Fitting a helical minibinder to a DUF3471 domain

How does a helix hold on to a surface where greasy side chains lie among polar loops? The site on this DUF3471 domain-containing protein from Rhodocytophaga mixes tyrosines, a proline and aliphatic residues with amides, hydroxyls and exposed backbone. A binder must cover the nonpolar parts without leaving polar groups short of partners. All structures and binding effects here are computed estimates that have not been tested by experiment.

Target sequence: MYFPFILILLLTSSFTTSTPTNSFSGLHFFNVADVKEYEGIYSFQEDSPVRKYTITSKDNDLYGEADSYGANKLVKQAEADTFVSTSTYGSTIIFTRDGSTKKVTGLRLIIQGNTLQASRDK

Starting binder, 74 residues: DEEEEIEEEIKRIMKIMRELVEQLLEEIEQIAKNDDDDDDTDDLIKKLKEAMLTLLIMFMQFIRARRALLKERQ

Here is the predicted structure of the unmutated complex.
């Protein structure tokens, strides 16, 4: 079965990459009440390596999960609607809004120099 | 046409790779469900999942770059 071979290849590649440590985990700034507007399931295009991105909240913190690769805390940045994931691979999530209603309609996932656009399911 | 065959093969390979990674994720989640409360195993599984995503992104970057080079030759 070739599945074990693929898993071994993935493991060896990951161990050559230095894992950043988030030494500032205690310096998070919270926007109470605003984080719930981002919650939802966002779907990427058919040719994307990731099919969906799930946004949840807990205690005014946001969490993002690409498919089933594991949820990671999202840290709010100074820029509007912008968050950085605490994952070892790192990523930036920028939510997008409708210009008229100002409702969150999607997100851009910026990962390893790639920008993936997802639309909110509802 | 040779270019169209190459593009179809690349699309097929990309789909196969994504499906294989999805199958591996399901297997890893089954292992996690059957695990006793072992914090070291949970941490390893999380790191493994993140590494799998990283490699999938790198694979897609490689395929897209090769596709662009092949089209430039045409």
């Amino acid at each position: 079965m070739y599945f074990p071979f693929i898993l071994i290849l993935l493991l060896t590649s990951s161990f050559t990459t230095s894992t950043p440590t988030n030494s500032f985990s205690g310096l998070h700034f919270f926007n109470v009440a605003d984080v719930k507007e981002y919650e939802g399931i966002y779907s990427f295009q058919e040719d994307s390596p990731v099919r969906k991105y799930t946004i949840t909240s807990k205690d005014n913190d946001l969490y993002g999960e690409a498919d089933s690769y594991g949820a990671n805390k999202l840290v709010k940045q100074a820029e509007a609607d912008t968050f950085v994931s605490t994952s070892t691979y790192g990523s930036t999530i920028i939510f997008t809004r409708d210009g008229s209603t100002k409702k969150v309609t999607g997100l851009r996932l910026i990962i390893q120099g790639n920008t993936l656009q997802a639309s909110r399911d509802k | 046409d040779e270019e169209e065959e190459i593009e179809e093969e690349i699309k097929r390979i990309m789909k196969i790779m994504r499906e294989l990674v999805e199958q591996l994720l399901e297997e890893i989640e089954q292992i996690a469900k059957n695990d006793d409360d072992d914090d070291d195993t949970d941490d390893l599984i999380k790191k493994l999942k993140e590494a799998m995503l990283t490699l999938l992104i790198m694979f897609m970057q490689f395929i897209r770059a090769r596709r662009a080079l092949l089209k430039e030759r045409q």

The binder's second helix makes most of the starting contacts. Its L53, L56, I57 and M60 cover a patch formed by target P49, Y69, Y89 and I111, while its E50 hydrogen-bonds to target N72 and T88. Mutations always refer to the binder, and each variant is made from and compared with the template, the best design so far.

Is predicted binding preserved, improved or reduced by E27D/K49T?

Result: Greatly reduced, with no reliable bound pose. Binder E27 has no lasting target contact, whereas K49 lies against target Y69. Short, branched threonine may fail to cover that ring, and both replacements suit a helix less well, but their effects cannot be separated.

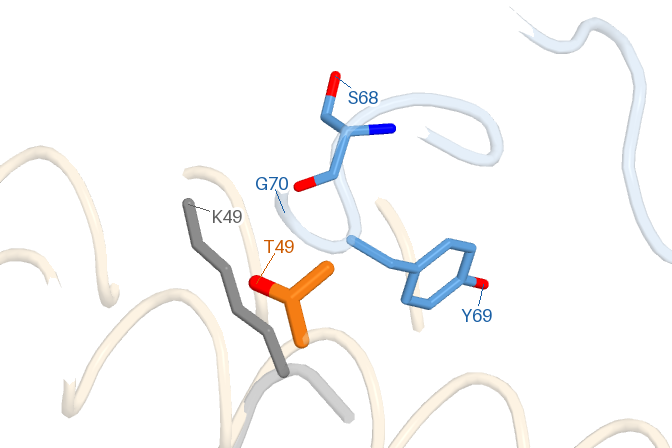
K49T near target S68, Y69 and G70, overlaid on the earlier pose, with the old side chain gray, the new one orange and target residues blue. Throughout, dashed lines are the polar contacts of just the one model drawn; some don't hold up in repeat predictions, and the text doesn't count them.

Does L48V retain less predicted affinity than the template?

Result: No, it retains about the same. Neither leucine nor the smaller valine engages the target steadily here. The template stays.

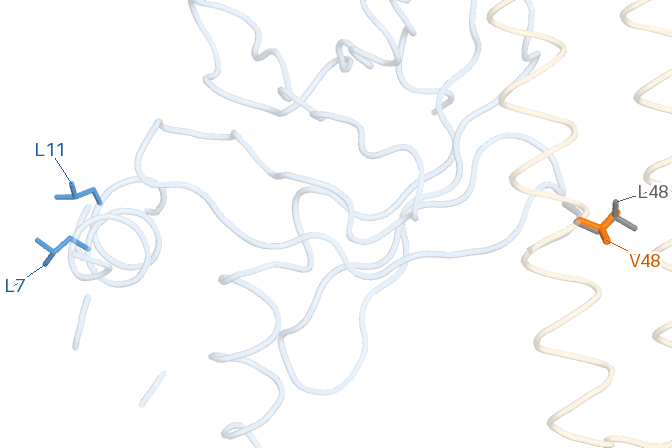
L48V with target L7 and L11.

What binding outcome is expected for L48I/M58I?

Result: Likely comparable to the template, which stays. Position 48 remains out of contact, and isoleucine gives up the faint touch of binder M58 on target Q112. New hydrogen bonds, from binder K49 to the target S68 backbone and binder R64 to target N114, bring no net gain.

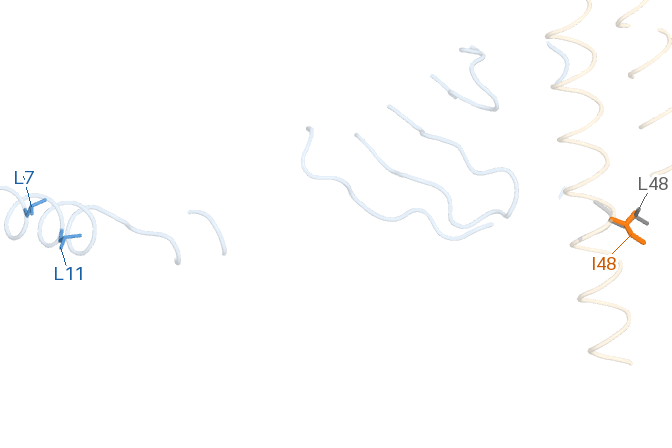
L48I with target L7 and L11.

How does modelled binding respond to M52R/L53M/L55F?

Result: It is reduced, and the pose becomes uncertain. In the template, binder L53 nestles among target Y69, Y89 and I111, M52 grazes Y69, and L55 has no stable contact. Disturbing the central leucine or putting a charge beside it could be costly, though no single mutation can be blamed.

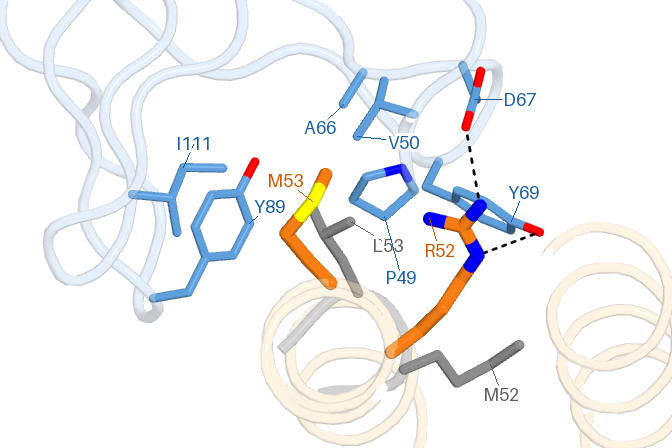
L53M and M52R near target P49, Y69, Y89 and I111.

Is E27I predicted to hold less affinity than the template?

Result: No, it holds more. Neither side chain at 27 makes steady target contact, so the effect appears indirect. The pose shifts, bringing binder L20 and Q23 against target Y89, with Q23 also hydrogen-bonding to it. Binder R18 loses its bonds to the backbone of target E46 and S48, but escapes the like charge of target R51, which may help. E27I becomes the template.

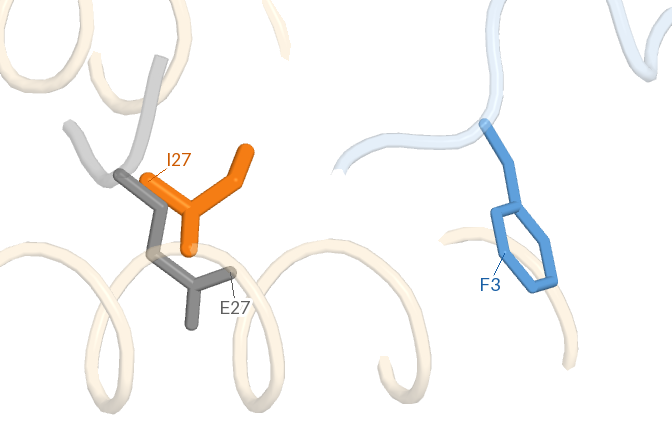
E27I with target F3.

What is the expected outcome of I16V/E50R?

Result: Likely severely impaired, with no dependable pose. Binder I16 lacks steady contact, but E50 accepts hydrogen bonds from target N72 and T88 and rests against S87 and Y89. Arginine is longer, positive and a donor, making it the likelier culprit, although it is not tested alone.

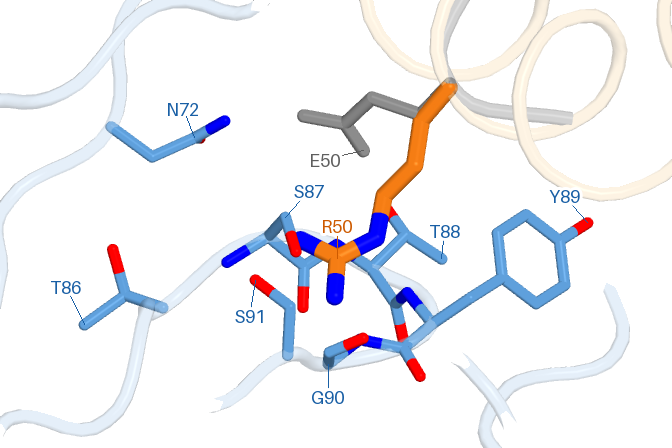
E50R overlaid on the earlier pose, near target N72, S87, T88 and Y89.

Does E50Q preserve, improve or reduce predicted binding?

Result: It preserves it. Glutamine still lies against target S87, T88 and Y89, but trades the bonds to N72 and T88 for one to the Y69 backbone. A negative charge therefore seems dispensable here. The template keeps E50.

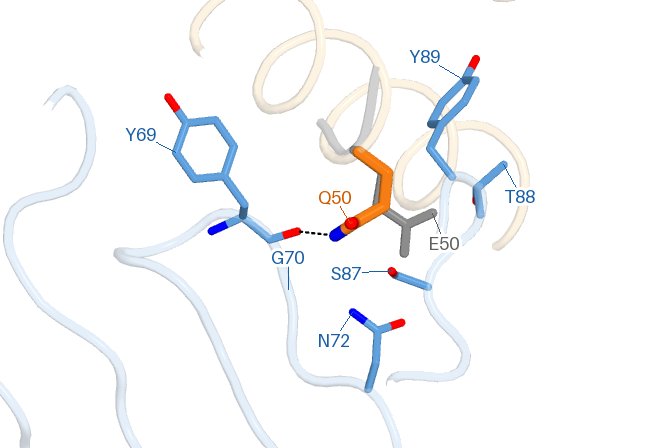
E50Q among target Y69, N72, S87, T88 and Y89.

Does E19D give up any predicted affinity?

Result: No, it retains about the same. The acidic side chain shortens without engaging the target in either form, and the template is unchanged.

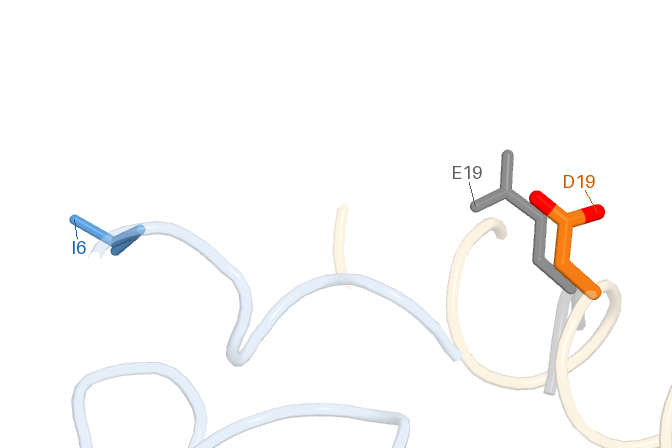
E19D with target I6.

How should we expect E26D/L56E to bind?

Result: Likely far more weakly. Position 26 stays off the interface, while glutamate at 56 meets target P49 as leucine did. Proline offers a carboxylate nothing in exchange for lost water, a plausible cost, though E26D may contribute. Binder T54 also loses target Q112, and binder M60 loses target L116.

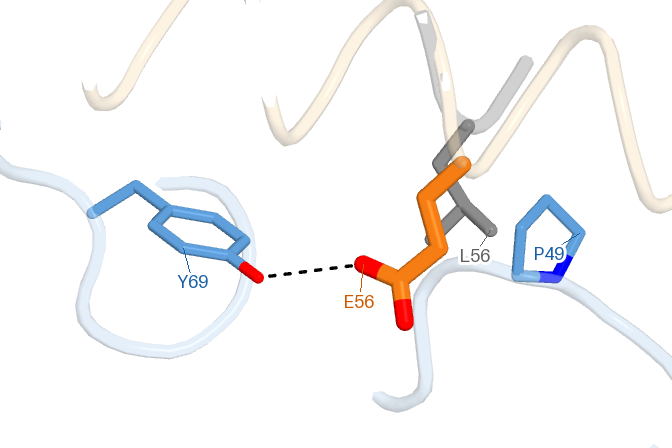
L56E beside target P49 and Y69.

Is predicted binding preserved, improved or reduced by I16E/K47L/T54S?

Result: Improved. Binder K47 only brushed target T88 and Y89, whereas leucine settles against T88. Serine at 54 keeps threonine's contact with target Y89 and now hydrogen-bonds to Q112 through both side chain and backbone. Binder I57 and Q61 also engage Q112, although some packing elsewhere is lost, and position 16 remains out of contact. The smaller serine may let the helix seat better, but the credit belongs to the set, and all three mutations enter the template.

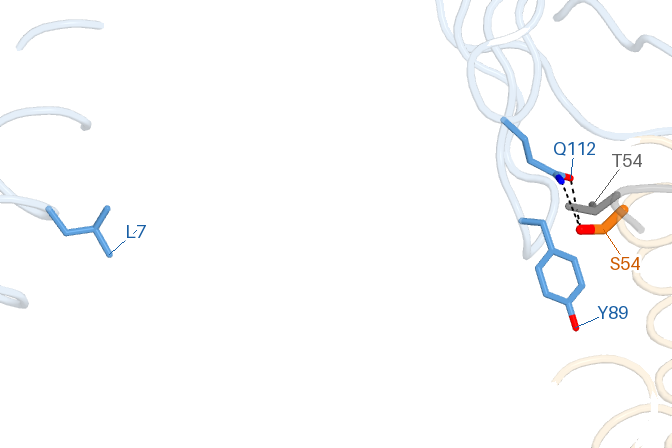
T54S with target L7, Y89 and Q112.

Does L25V retain less modelled affinity?

Result: No, about the same. Binder L25 began against target S68 and Y69 but has no steady contact in this template, and neither does valine. Leucine stays.

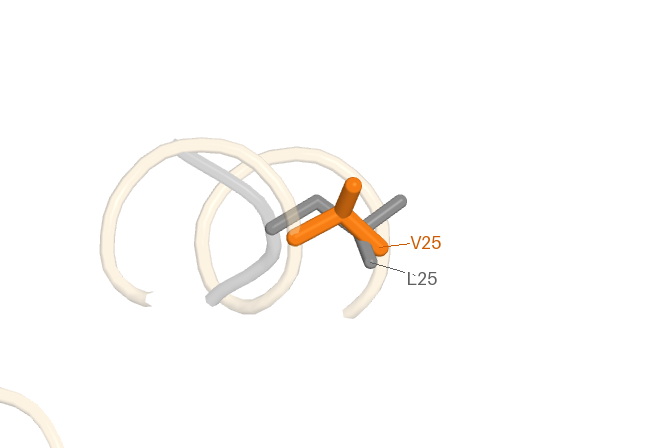
L25V, with no target residue near enough to draw.

What binding outcome is expected for E50D/M60W?

Result: Likely improved. Aspartate lets go of target N72 and S87 but keeps the hydrogen bonds to T88 and the packing on T88 and Y89. Tryptophan covers target P49, N114 and L116, as methionine did, and adds a hydrogen bond to the D47 backbone through its ring NH. Binder L56 gains target Y69, while binder K46 loses its bond to the target A71 backbone. Both mutations are carried forward.

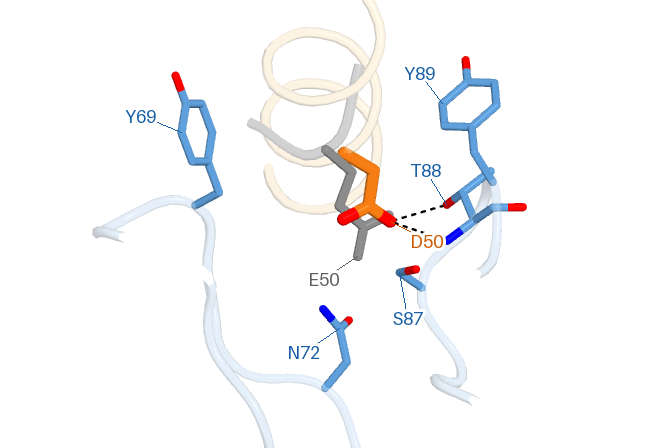
E50D among target N72, S87, T88 and Y89.

What happens to predicted binding with the reversal D50E?

Result: It is preserved. Glutamate keeps the bonds to target T88 and reaches S87 again. Since either acid serves, W60 is probably behind the previous gain. The template keeps D50.

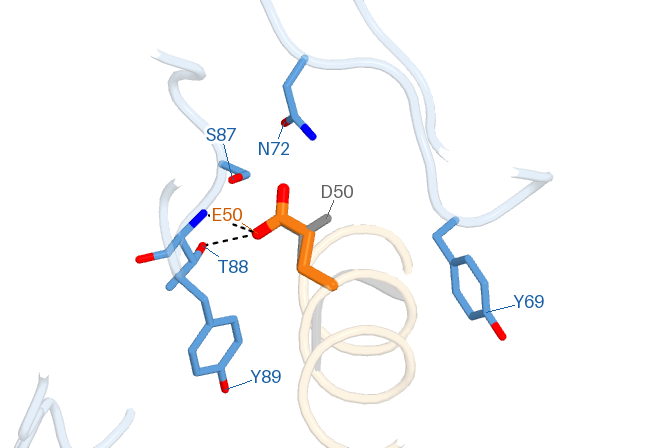
D50E near target S87, T88 and Y89, with the old binder overlaid on the new pose.

Does D50E/M52L retain less predicted affinity?

Result: Yes, far less. Position 50 still bonds to target T88, but leucine only skims target Y69, on which binder M52 rested. Binder L47 loses target T88, A51 and S54 lose target Y89, and R18 returns near the positive target R51. As D50E alone is tolerated, M52L is implicated, perhaps because branched leucine cannot follow the ring as flexible methionine does.

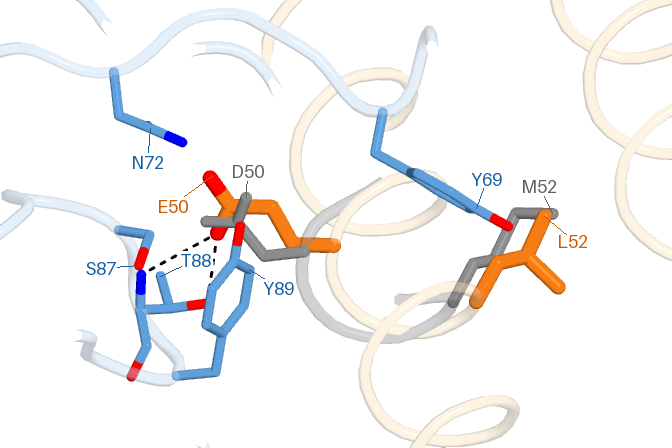
D50E and M52L with target Y69, T88 and Y89.

What is the expected outcome of D40K/D50E/W60M?

Result: Likely impaired. Position 40 makes no lasting contact, and E50 holds target T88. Methionine at 60 keeps tryptophan's packing partners but not its bond to the target D47 backbone. Binder M52 and L56 also leave target Y69, though K46 regains target A71. W60M is the natural suspect, but D40K may share the cost.

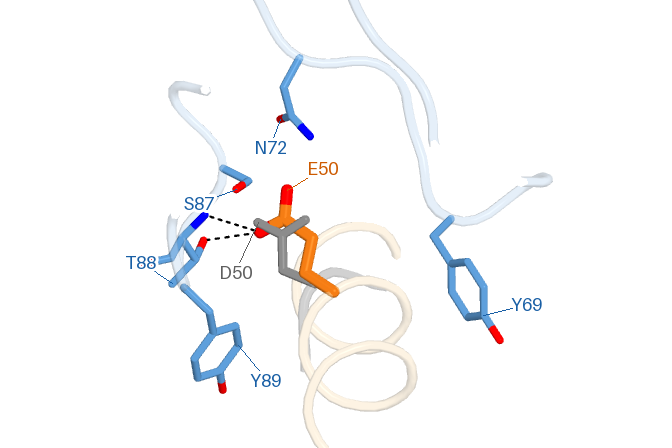
D50E near target N72, S87, T88 and Y89.

Is modelled binding preserved, improved or reduced by M58Q?

Result: Sharply reduced. Both side chains merely graze target Q112, so the local contact does not explain it. The pose moves: binder A51 loses target Y89, M52 loses Y69, L53 loses I111, and R18 again approaches target R51. Isoleucine was tolerated at 58 in an earlier background, so nonpolar character here may help hold the helix in place.

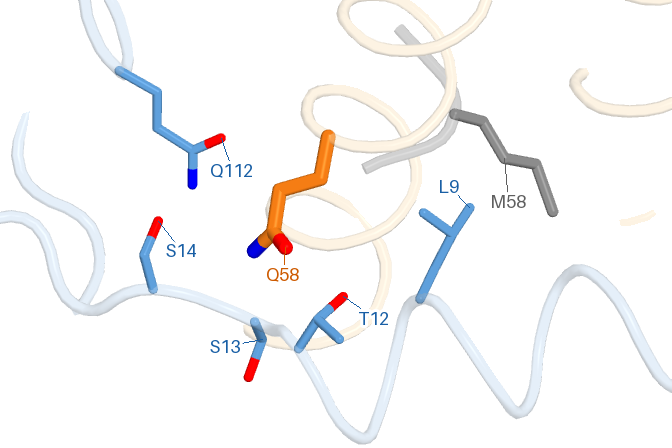
M58Q near target L9, T12 and Q112, with the old binder overlaid on the new pose.

Does T41I/D50E/W60M hold less predicted affinity than the template?

Result: Yes, it holds less. Position 41 is out of contact either way, and E50 keeps target T88. Once more the bond to target D47 disappears, and binder M52 and L56 lose target Y69. The same setback with a different accompanying mutation strengthens the case for tryptophan.

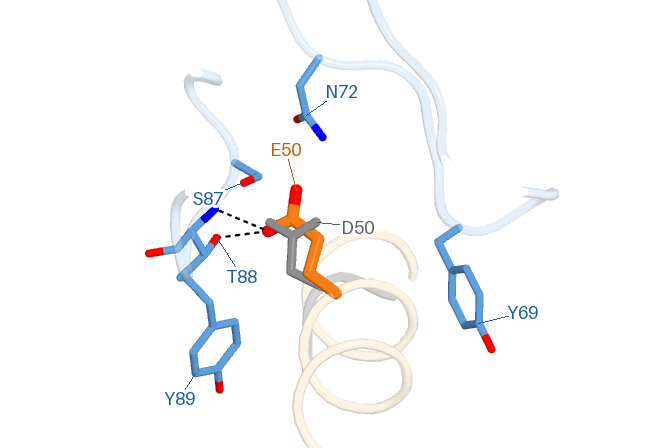
D50E beside target S87, T88 and Y89.

The best design carries I16E/E27I/K47L/E50D/T54S/M60W. It is predicted to bind far better than the start, through a confidently modelled interface.

Final sequence: DEEEEIEEEIKRIMKEMRELVEQLLEIIEQIAKNDDDDDDTDDLIKLLKDAMLSLLIMFWQFIRARRALLKERQ

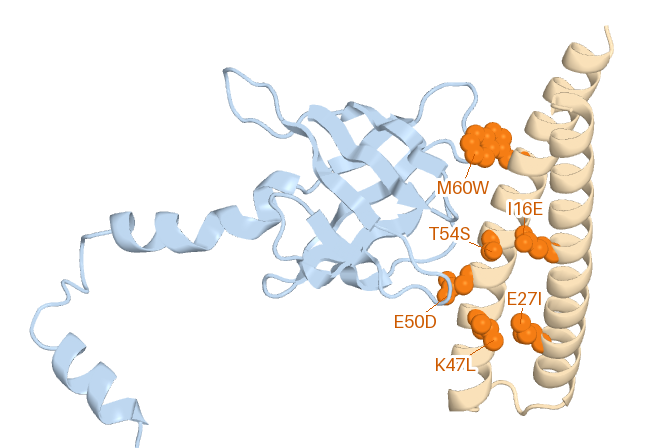
The final complex, with the target pale blue, the binder pale orange and the side chains that differ from the start as orange spheres.

What, then, does this target want? The predictions favor an interface carried by the second helix, with nonpolar M52, L53, L56 and I57 spread over target P49, Y69 and I111. At one end, binder position 50 takes an acid or glutamine beside target T88, flanked by L47 on T88, K49 on Y69 and K46 bonding to N72. In the middle, small A51 and S54 sit against target Y89, with the serine bonding to Q112. At the other end, tryptophan at 60 supplies both a broad ring and a donor for the target D47 backbone, while polar Q61 and R64 meet target Q112 and N114.

The predictions also favor isoleucine over glutamate at 27 and a nonpolar residue at 58, though neither does much at the interface directly. They argue against leucine at 52, glutamine at 58 and a return to methionine at 60. Less certainly, since these mutations came with others, they discourage threonine at 49, arginine at 50 and charges on the nonpolar face at 52 or 56.